# A nanobody against a Deinococcus tetraphosphatase

The target is bis(5'-nucleosyl)-tetraphosphatase (symmetrical) from Deinococcus, or possibly one domain of it: MVKPRRFEHVLRVAELARDIALAGGLDAERAYLAGILHDVARDLPDHELLRLAPPECDIDSAHPLALHGRAGRTLLEHWGVTDRIILEAVEDHTTGPRAGNPVSACVYIADVSEPGRGVNDDIRALALTDLNAALSRAITSKVIYLQGRHIQVHPRTLQTYRTLQP

The starting nanobody, numbered sequentially along its chain: QVQLQESGGGLVQAGGSLRLSCAASGSIGRIIFMGWYRQAPGKQRELVAAIYMNGGTGYANSVKGRFTISRDNAANTVYLQMNSLKPEDTAVYYCNVIVLYRGGELSLYWGQGTQVTVSS

Modelled complex:
Amino acid sequence: MVKPRRFEHVLRVAELARDIALAGGLDAERAYLAGILHDVARDLPDHELLRLAPPECDIDSAHPLALHGRAGRTLLEHWGVTDRIILEAVEDHTTGPRAGNPVSACVYIADVSEPGRGVNDDIRALALTDLNAALSRAITSKVIYLQGRHIQVHPRTLQTYRTLQP
Amino acid sequence: QVQLQESGGGLVQAGGSLRLSCAASGSIGRIIFMGWYRQAPGKQRELVAAIYMNGGTGYANSVKGRFTISRDNAANTVYLQMNSLKPEDTAVYYCNVIVLYRGGELSLYWGQGTQVTVSS
């Protein structure tokens, strides 16, 4: 279930993810589909998030909202969705895309930079010309910000960060 | 395959109303999303309104309070009630749907569009 304001965000993410994919010669249809579906678990209560996505680390236990990407994938699998590209994009939208899934990168960037966020206009603009540079900037900035404040970075986000290092 | 047929477009004076319909037929599966988009000459296509199969709706800021999306699940049809129309609403209006098939594949289908023209 998705609340009205979250619904507008979801639609803006889908549109931007499609636009980013089009600009990069990527699978725009899958980017749009994944964008539409990425937040299906976002507004679930904590106990449902934990049931659908058992914790993998202390962050997941302490902040179950971090789980809504993984919980979203579980919901879609329960509905019968089998498209691995879309399932990964939904799963990873909270923590960062895995290597080899540029659709997931489109959705991740769209989620943090869509016009309704009011931030990250530079990342949005960069993604329309160089998705990998936009992703590297977004992930690197997140890791540096959290480490500078002594906040633990999610292990999956660190995995993405390591894949983006030269 | 799903075929989408839009209807209800036309010419209307500013301040008037139109009701668009989009009927889905063919190998329908489960329709999990239905949306209305529009494209004015020389502009990019933009989302106008959308509705999920659970009834959740969303609207572009430019149409909030004036447009209402609804659907008839038994008829596999989505409607867009457009009130207080303005010349800026002039565009071709397209519907789309996302279908989930029994095999687990998702497919996106677009209609051919219906013209809405709002005169001053």

All structures and binding effects here are computed predictions, not laboratory measurements.

## The face around target Ile36 and Trp79

What does the nanobody mutation M53R do in the first round? The score is essentially unchanged, and the starting design remains the running best. Met53 in CDR2 has no consistent partner, whereas arginine lies against the target's Trp79. Arginine often pairs well with aromatic rings, but here it brings no evident gain.

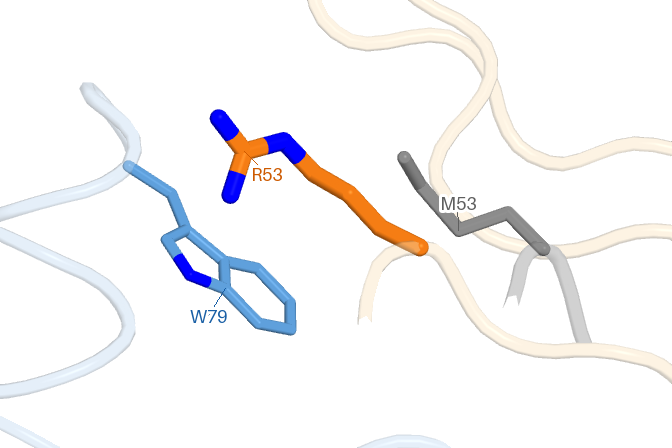
M53R beside Trp79, with the old side chain gray, the new one orange and target residues blue. The close-ups each come from a single predicted structure, whose polar contacts are dashed; only those that persist from model to model count as bonds in the text.

How does I98N fare in CDR3? The model finds it far less likely to bind. Ile98 rests against the target's Leu33 and Ile36, but with asparagine the nanobody cannot be placed reliably. A polar amide probably suits this oily patch poorly.

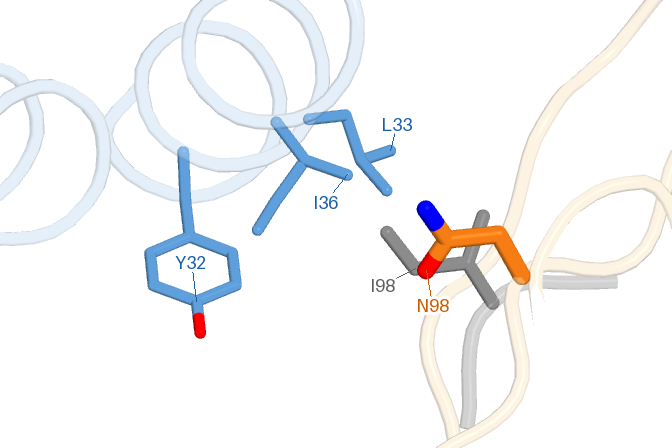
I98N with target Tyr32, Leu33 and Ile36.

And E105Y, further along CDR3? It scores about level and is not kept. Glutamate and tyrosine both only graze the target's Thr82, so the position seems peripheral. The nanobody's Leu100 also loses touch with target Trp79.

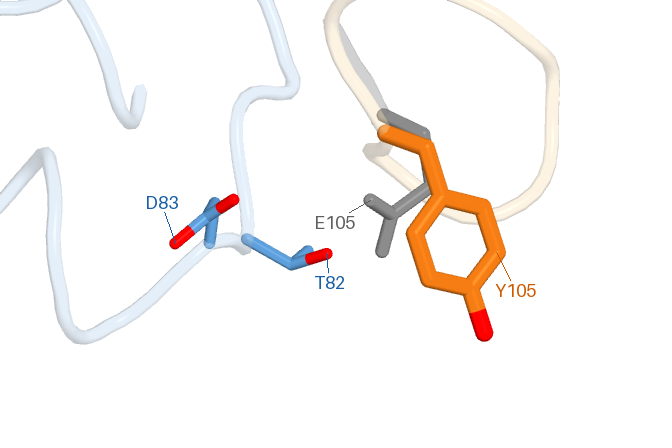
E105Y with target Thr82 and Asp83.

What happens with F33L in CDR1? Binding is about equally likely, by the model, so Phe33 stays. The ring touches the target's Leu11 and Ile36, while leucine meets its Phe7 instead. One nonpolar contact apparently substitutes for another.

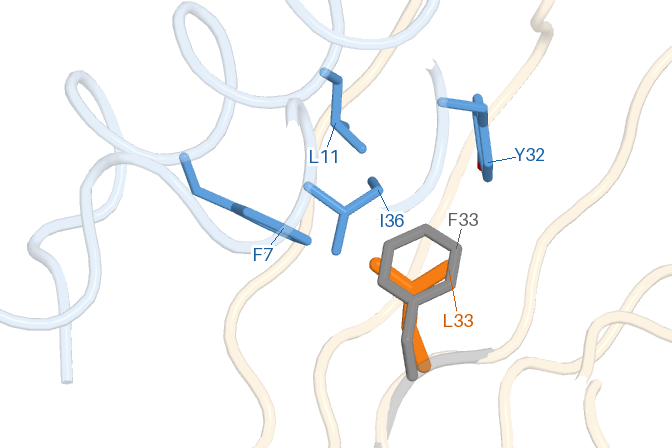
F33L with target Phe7, Leu11, Tyr32 and Ile36.

## CDR1 and CDR2, from target Asp43 to Trp79

What does G56R bring to CDR2? It is superior by the score and becomes the running best. Gly56 merely brushes the target's Phe7, whereas arginine hydrogen-bonds to the backbone of target Val40 and forms a salt bridge with Asp43. Elsewhere, the nanobody's Ile32 gains target Leu37, and its Tyr37 loses a hydrogen bond to target Tyr32. The benefit could come from the new contacts or from replacing a flexible glycine.

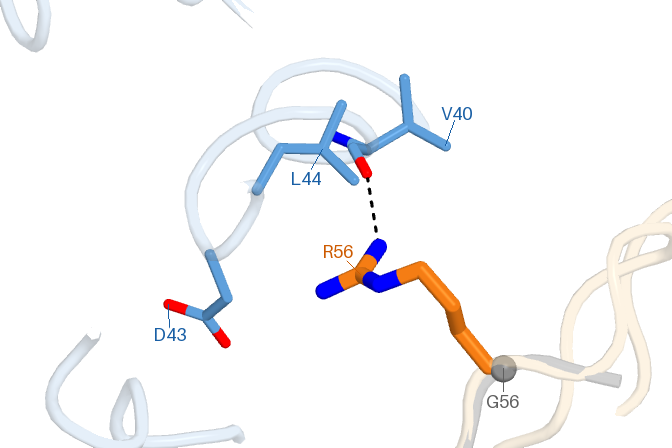
G56R with target Val40, Asp43 and Leu44, the old binder overlaid on the new pose.

How does F33Y+M34T+M53R+T57A compare? This design is more likely to bind, by the model, and all four mutations carry forward. Position 33 still touches the target's Ile36, and position 53 now meets its Trp79 with either side chain. Position 34 has no regular partner, and 57 still skims target Phe7. The nanobody's Tyr52 loses target Trp79. These contacts do not explain the gain, and no single mutation can be credited.

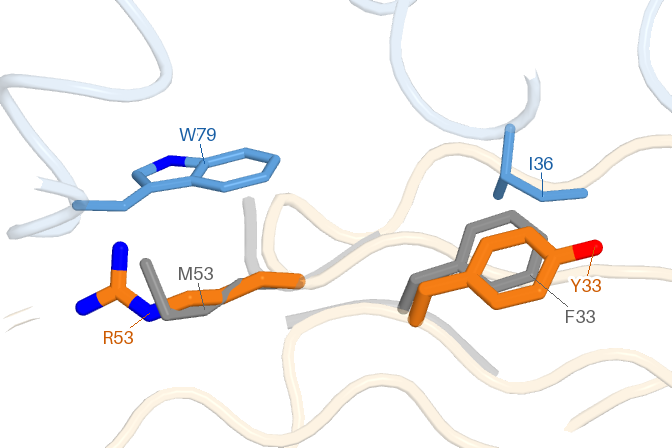
M53R and F33Y with target Ile36 and Trp79.

What about G29L in CDR1? By the score it is superior, making it the new running best. Neither glycine nor leucine holds a contact with the target, so the effect is probably indirect, perhaps through loop shape. The nanobody's Arg30 gains target Trp79, its Tyr33 gains target Phe7, and its Arg56 trades the salt bridge with target Asp43 for a hydrogen bond to that residue's backbone. Its Ile32 and Leu47 lose target Leu37 and Leu11, respectively.

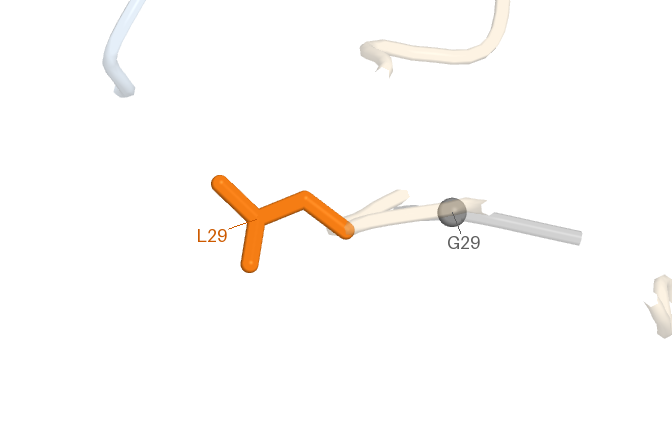
G29L, with no target residue near enough to draw.

## Across the site, from target Phe7 to Thr82

Where does A50I+G58Y+I98F+G104Y land the design? It is far inferior by the score and is discarded. In CDR2, Ile50 keeps the target's Phe7, while Tyr58 reaches target Arg6 and Phe7 and hydrogen-bonds to Asp43. In CDR3, Phe98 keeps target Leu33 and Leu37 but loses Ile36, and Tyr104 gives up glycine's backbone hydrogen bonds to target Thr82. The nanobody shifts position. The added bulk may fit poorly, though no one mutation can be blamed.

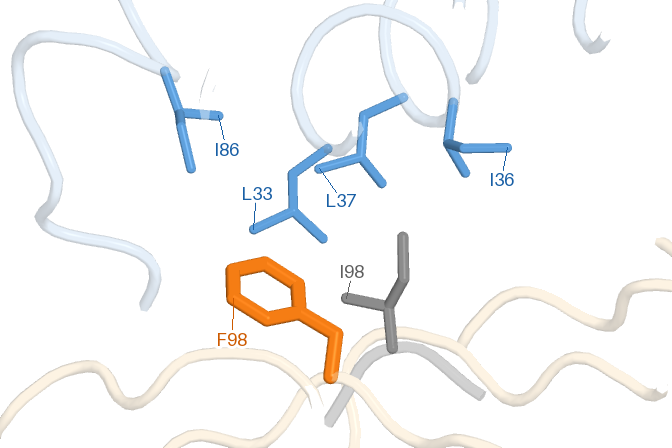
I98F with target Leu33, Ile36, Leu37 and Ile86.

What does S107L do in CDR3? The score hardly moves, and serine is retained. Ser107 lightly touches the target's Glu29 and Leu33, while leucine finds no lasting partner to bury its nonpolar surface against. The nanobody's Gly104 also loses its backbone-to-backbone bond with target Thr82.

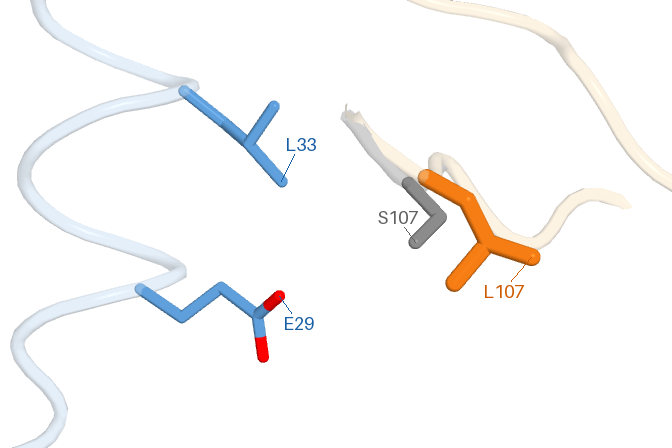
S107L with target Glu29 and Leu33.

How does the model judge Y52K in CDR2? Binding becomes much less likely, so Tyr52 stays. Tyrosine nestles against the target's Phe7, Leu37 and Val40 and hydrogen-bonds to the backbone of Ile36. Lysine keeps none of this, and the nanobody's Arg30 and Asn54 lose target Trp79. A flexible, charged chain probably cannot replace a ring that both fills space and makes a hydrogen bond.

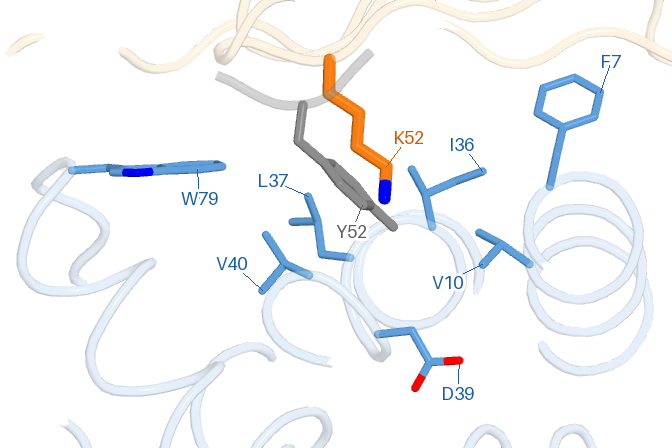
Y52K with target Phe7, Ile36, Leu37 and Val40 among its surroundings.

What comes of I32F+G58L+L100I+L108K? By the score, the set is much inferior and is dropped. Phe32 in CDR1 adds the target's Leu76 and Val81 to its Trp79 contact, and Leu58 settles against target Phe7. In CDR3, Ile100 keeps target Gly80 and Val81, and Lys108 keeps target Tyr32. However, the nanobody's Tyr33 and Tyr52 both lose target Phe7. Those losses may outweigh the additions, but the cause is not isolated.

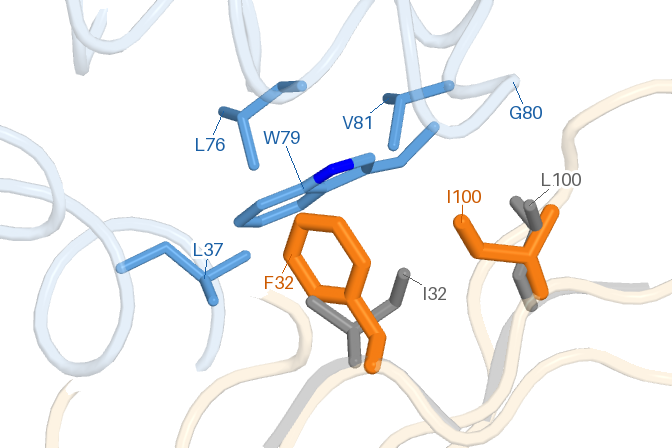
I32F and L100I with target Leu37, Leu76, Trp79, Gly80 and Val81.

And Y52I, which puts a branched, nonpolar side chain there? The model rates it far less likely to bind than the running best. Isoleucine retains only the target's Val40, losing Phe7, Leu37 and the hydrogen bond to Ile36. Together with the lysine result, this suggests that the site needs tyrosine's reach, shape or hydroxyl, beyond simple hydrophobicity.

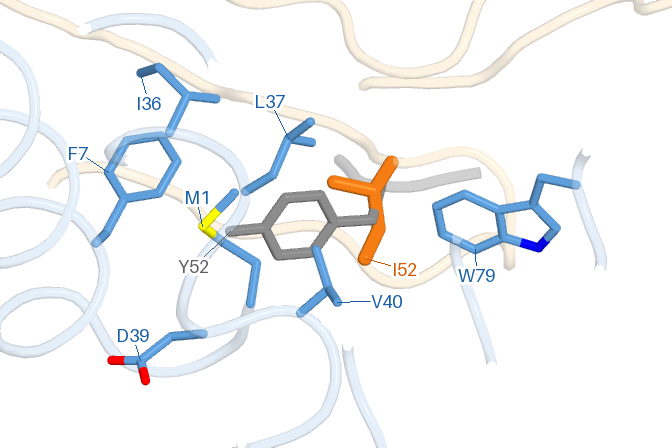
Y52I with target Phe7, Ile36, Leu37 and Val40 among its surroundings.

## CDR2 and CDR3 along the rim

What follows from R56I? It comes out roughly even by the score, and arginine stays. Arg56 hydrogen-bonds to the backbones of the target's Met1 and Asp43 and leans on Asp43 and Leu44. Isoleucine just grazes target Phe7, and the nanobody's Ala57 loses its backbone bond to target Val2. Those contacts appear dispensable in this design, so the earlier gain may owe more to replacing glycine than to adding charge.

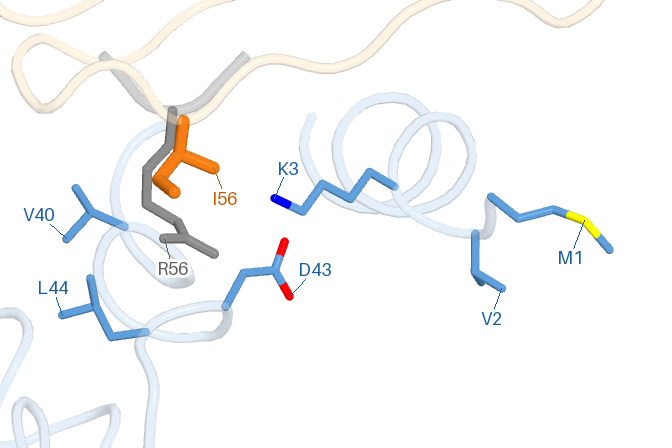
R56I with target Met1, Val2, Asp43 and Leu44 among its surroundings.

How does R53M+G58D+G104D+S107Y perform? It is far less likely to bind, by the model, and none of it is kept. Met53 still meets the target's Trp79, Asp58 presses against target Phe7, and Tyr107 has no stable partner. Asp104 only brushes target Thr82, without glycine's hydrogen bonds, and the nanobody sits differently. Glycine may permit a backbone shape that this loop needs, while a charge beside Phe7 may also cost something. The round cannot separate these effects.

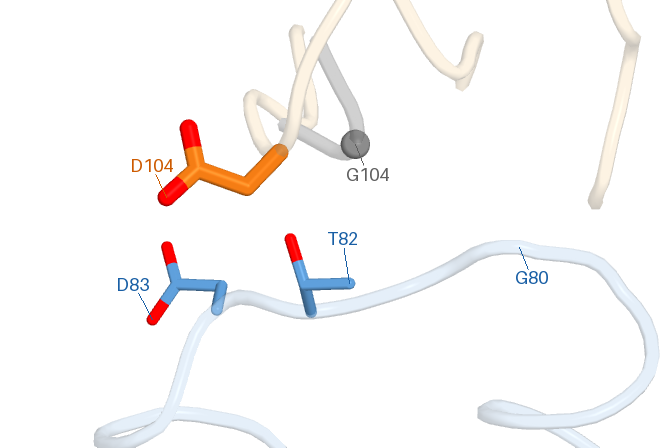
G104D with target Gly80, Thr82 and Asp83.

What about S107D alone? The model sees little difference, and the running best stands. Aspartate replaces serine's light contacts with a negative charge near the target's Glu29. Like charges repel, but water may screen them at this edge.

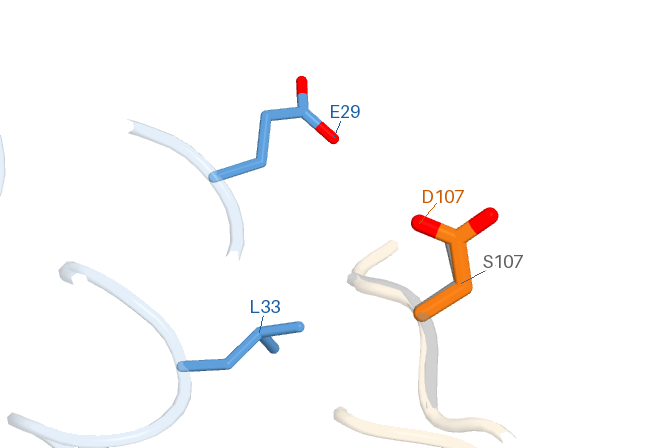
S107D with target Glu29 and Leu33.

What is the effect of N54W in CDR2? It is inferior by the score, so Asn54 remains. Both side chains touch the target's Trp79, but the nanobody's Arg30 stops resting against that ring, and its Arg56 loses target Asp43. The large indole may unsettle its neighbours without gaining a new partner.

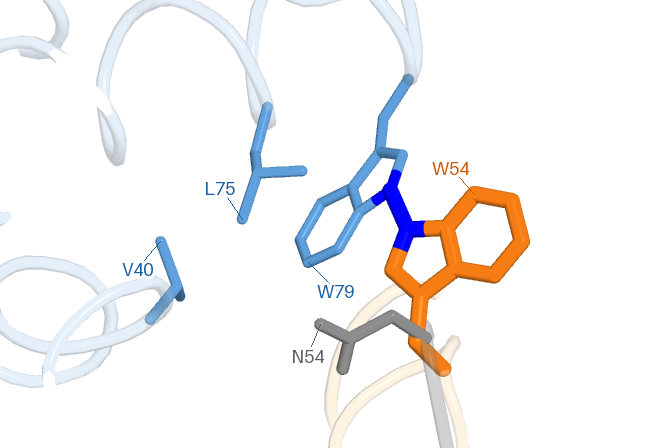
N54W with target Val40, Leu75 and Trp79.

How does A50I+Y52R+R53W+I98S turn out? The score marks it far inferior, and it is set aside. Ile50 keeps the target's Phe7, and Trp53 adds target Val40 to its Trp79 contact. But Arg52 holds none of tyrosine's contacts, and Ser98 only skims target Leu33, losing Ile36 and Leu37. The single mutations at 52 and 98 make these two the likeliest causes, though neither is isolated here.

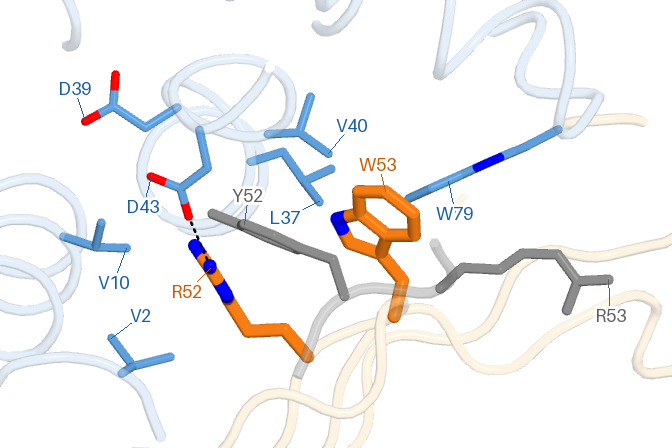
Y52R and R53W with target Leu37, Val40 and Trp79 among their surroundings.

## The whole interface

The best design overall carries G29L+F33Y+M34T+M53R+G56R+T57A. It is far superior to the start by the score, and its interface is predicted with confidence.

Its sequence is: QVQLQESGGGLVQAGGSLRLSCAASGSILRIIYTGWYRQAPGKQRELVAAIYRNGRAGYANSVKGRFTISRDNAANTVYLQMNSLKPEDTAVYYCNVIVLYRGGELSLYWGQGTQVTVSS

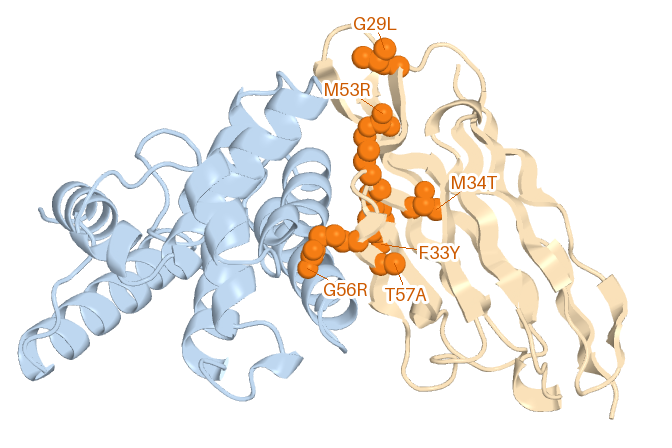
The final complex, with the target pale blue, the binder pale orange and side chains that differ from the start as orange spheres.

The predictions favor a nanobody that covers the target's nonpolar face of Phe7, Leu33, Ile36, Leu37 and Val40. The clearest preferences are tyrosine at nanobody position 52, with its hydrogen bond to target Ile36, and a nonpolar side chain at 98, where isoleucine serves well. Tyr33 adds cover, while the nanobody's Arg30, Ile32, Arg53 and Asn54 gather around target Trp79. On less direct evidence, glycine is favored at 104, where the backbone pairs with target Thr82.

The model also prefers leucine to glycine at nanobody position 29, and either arginine or isoleucine serves at 56. Positions 105 and 107 tolerate the substitutions tried. The predictions argue against lysine or isoleucine at 52, asparagine at 98 and tryptophan at 54. Replacing Gly58 also deserves caution, although it was only tried alongside other mutations.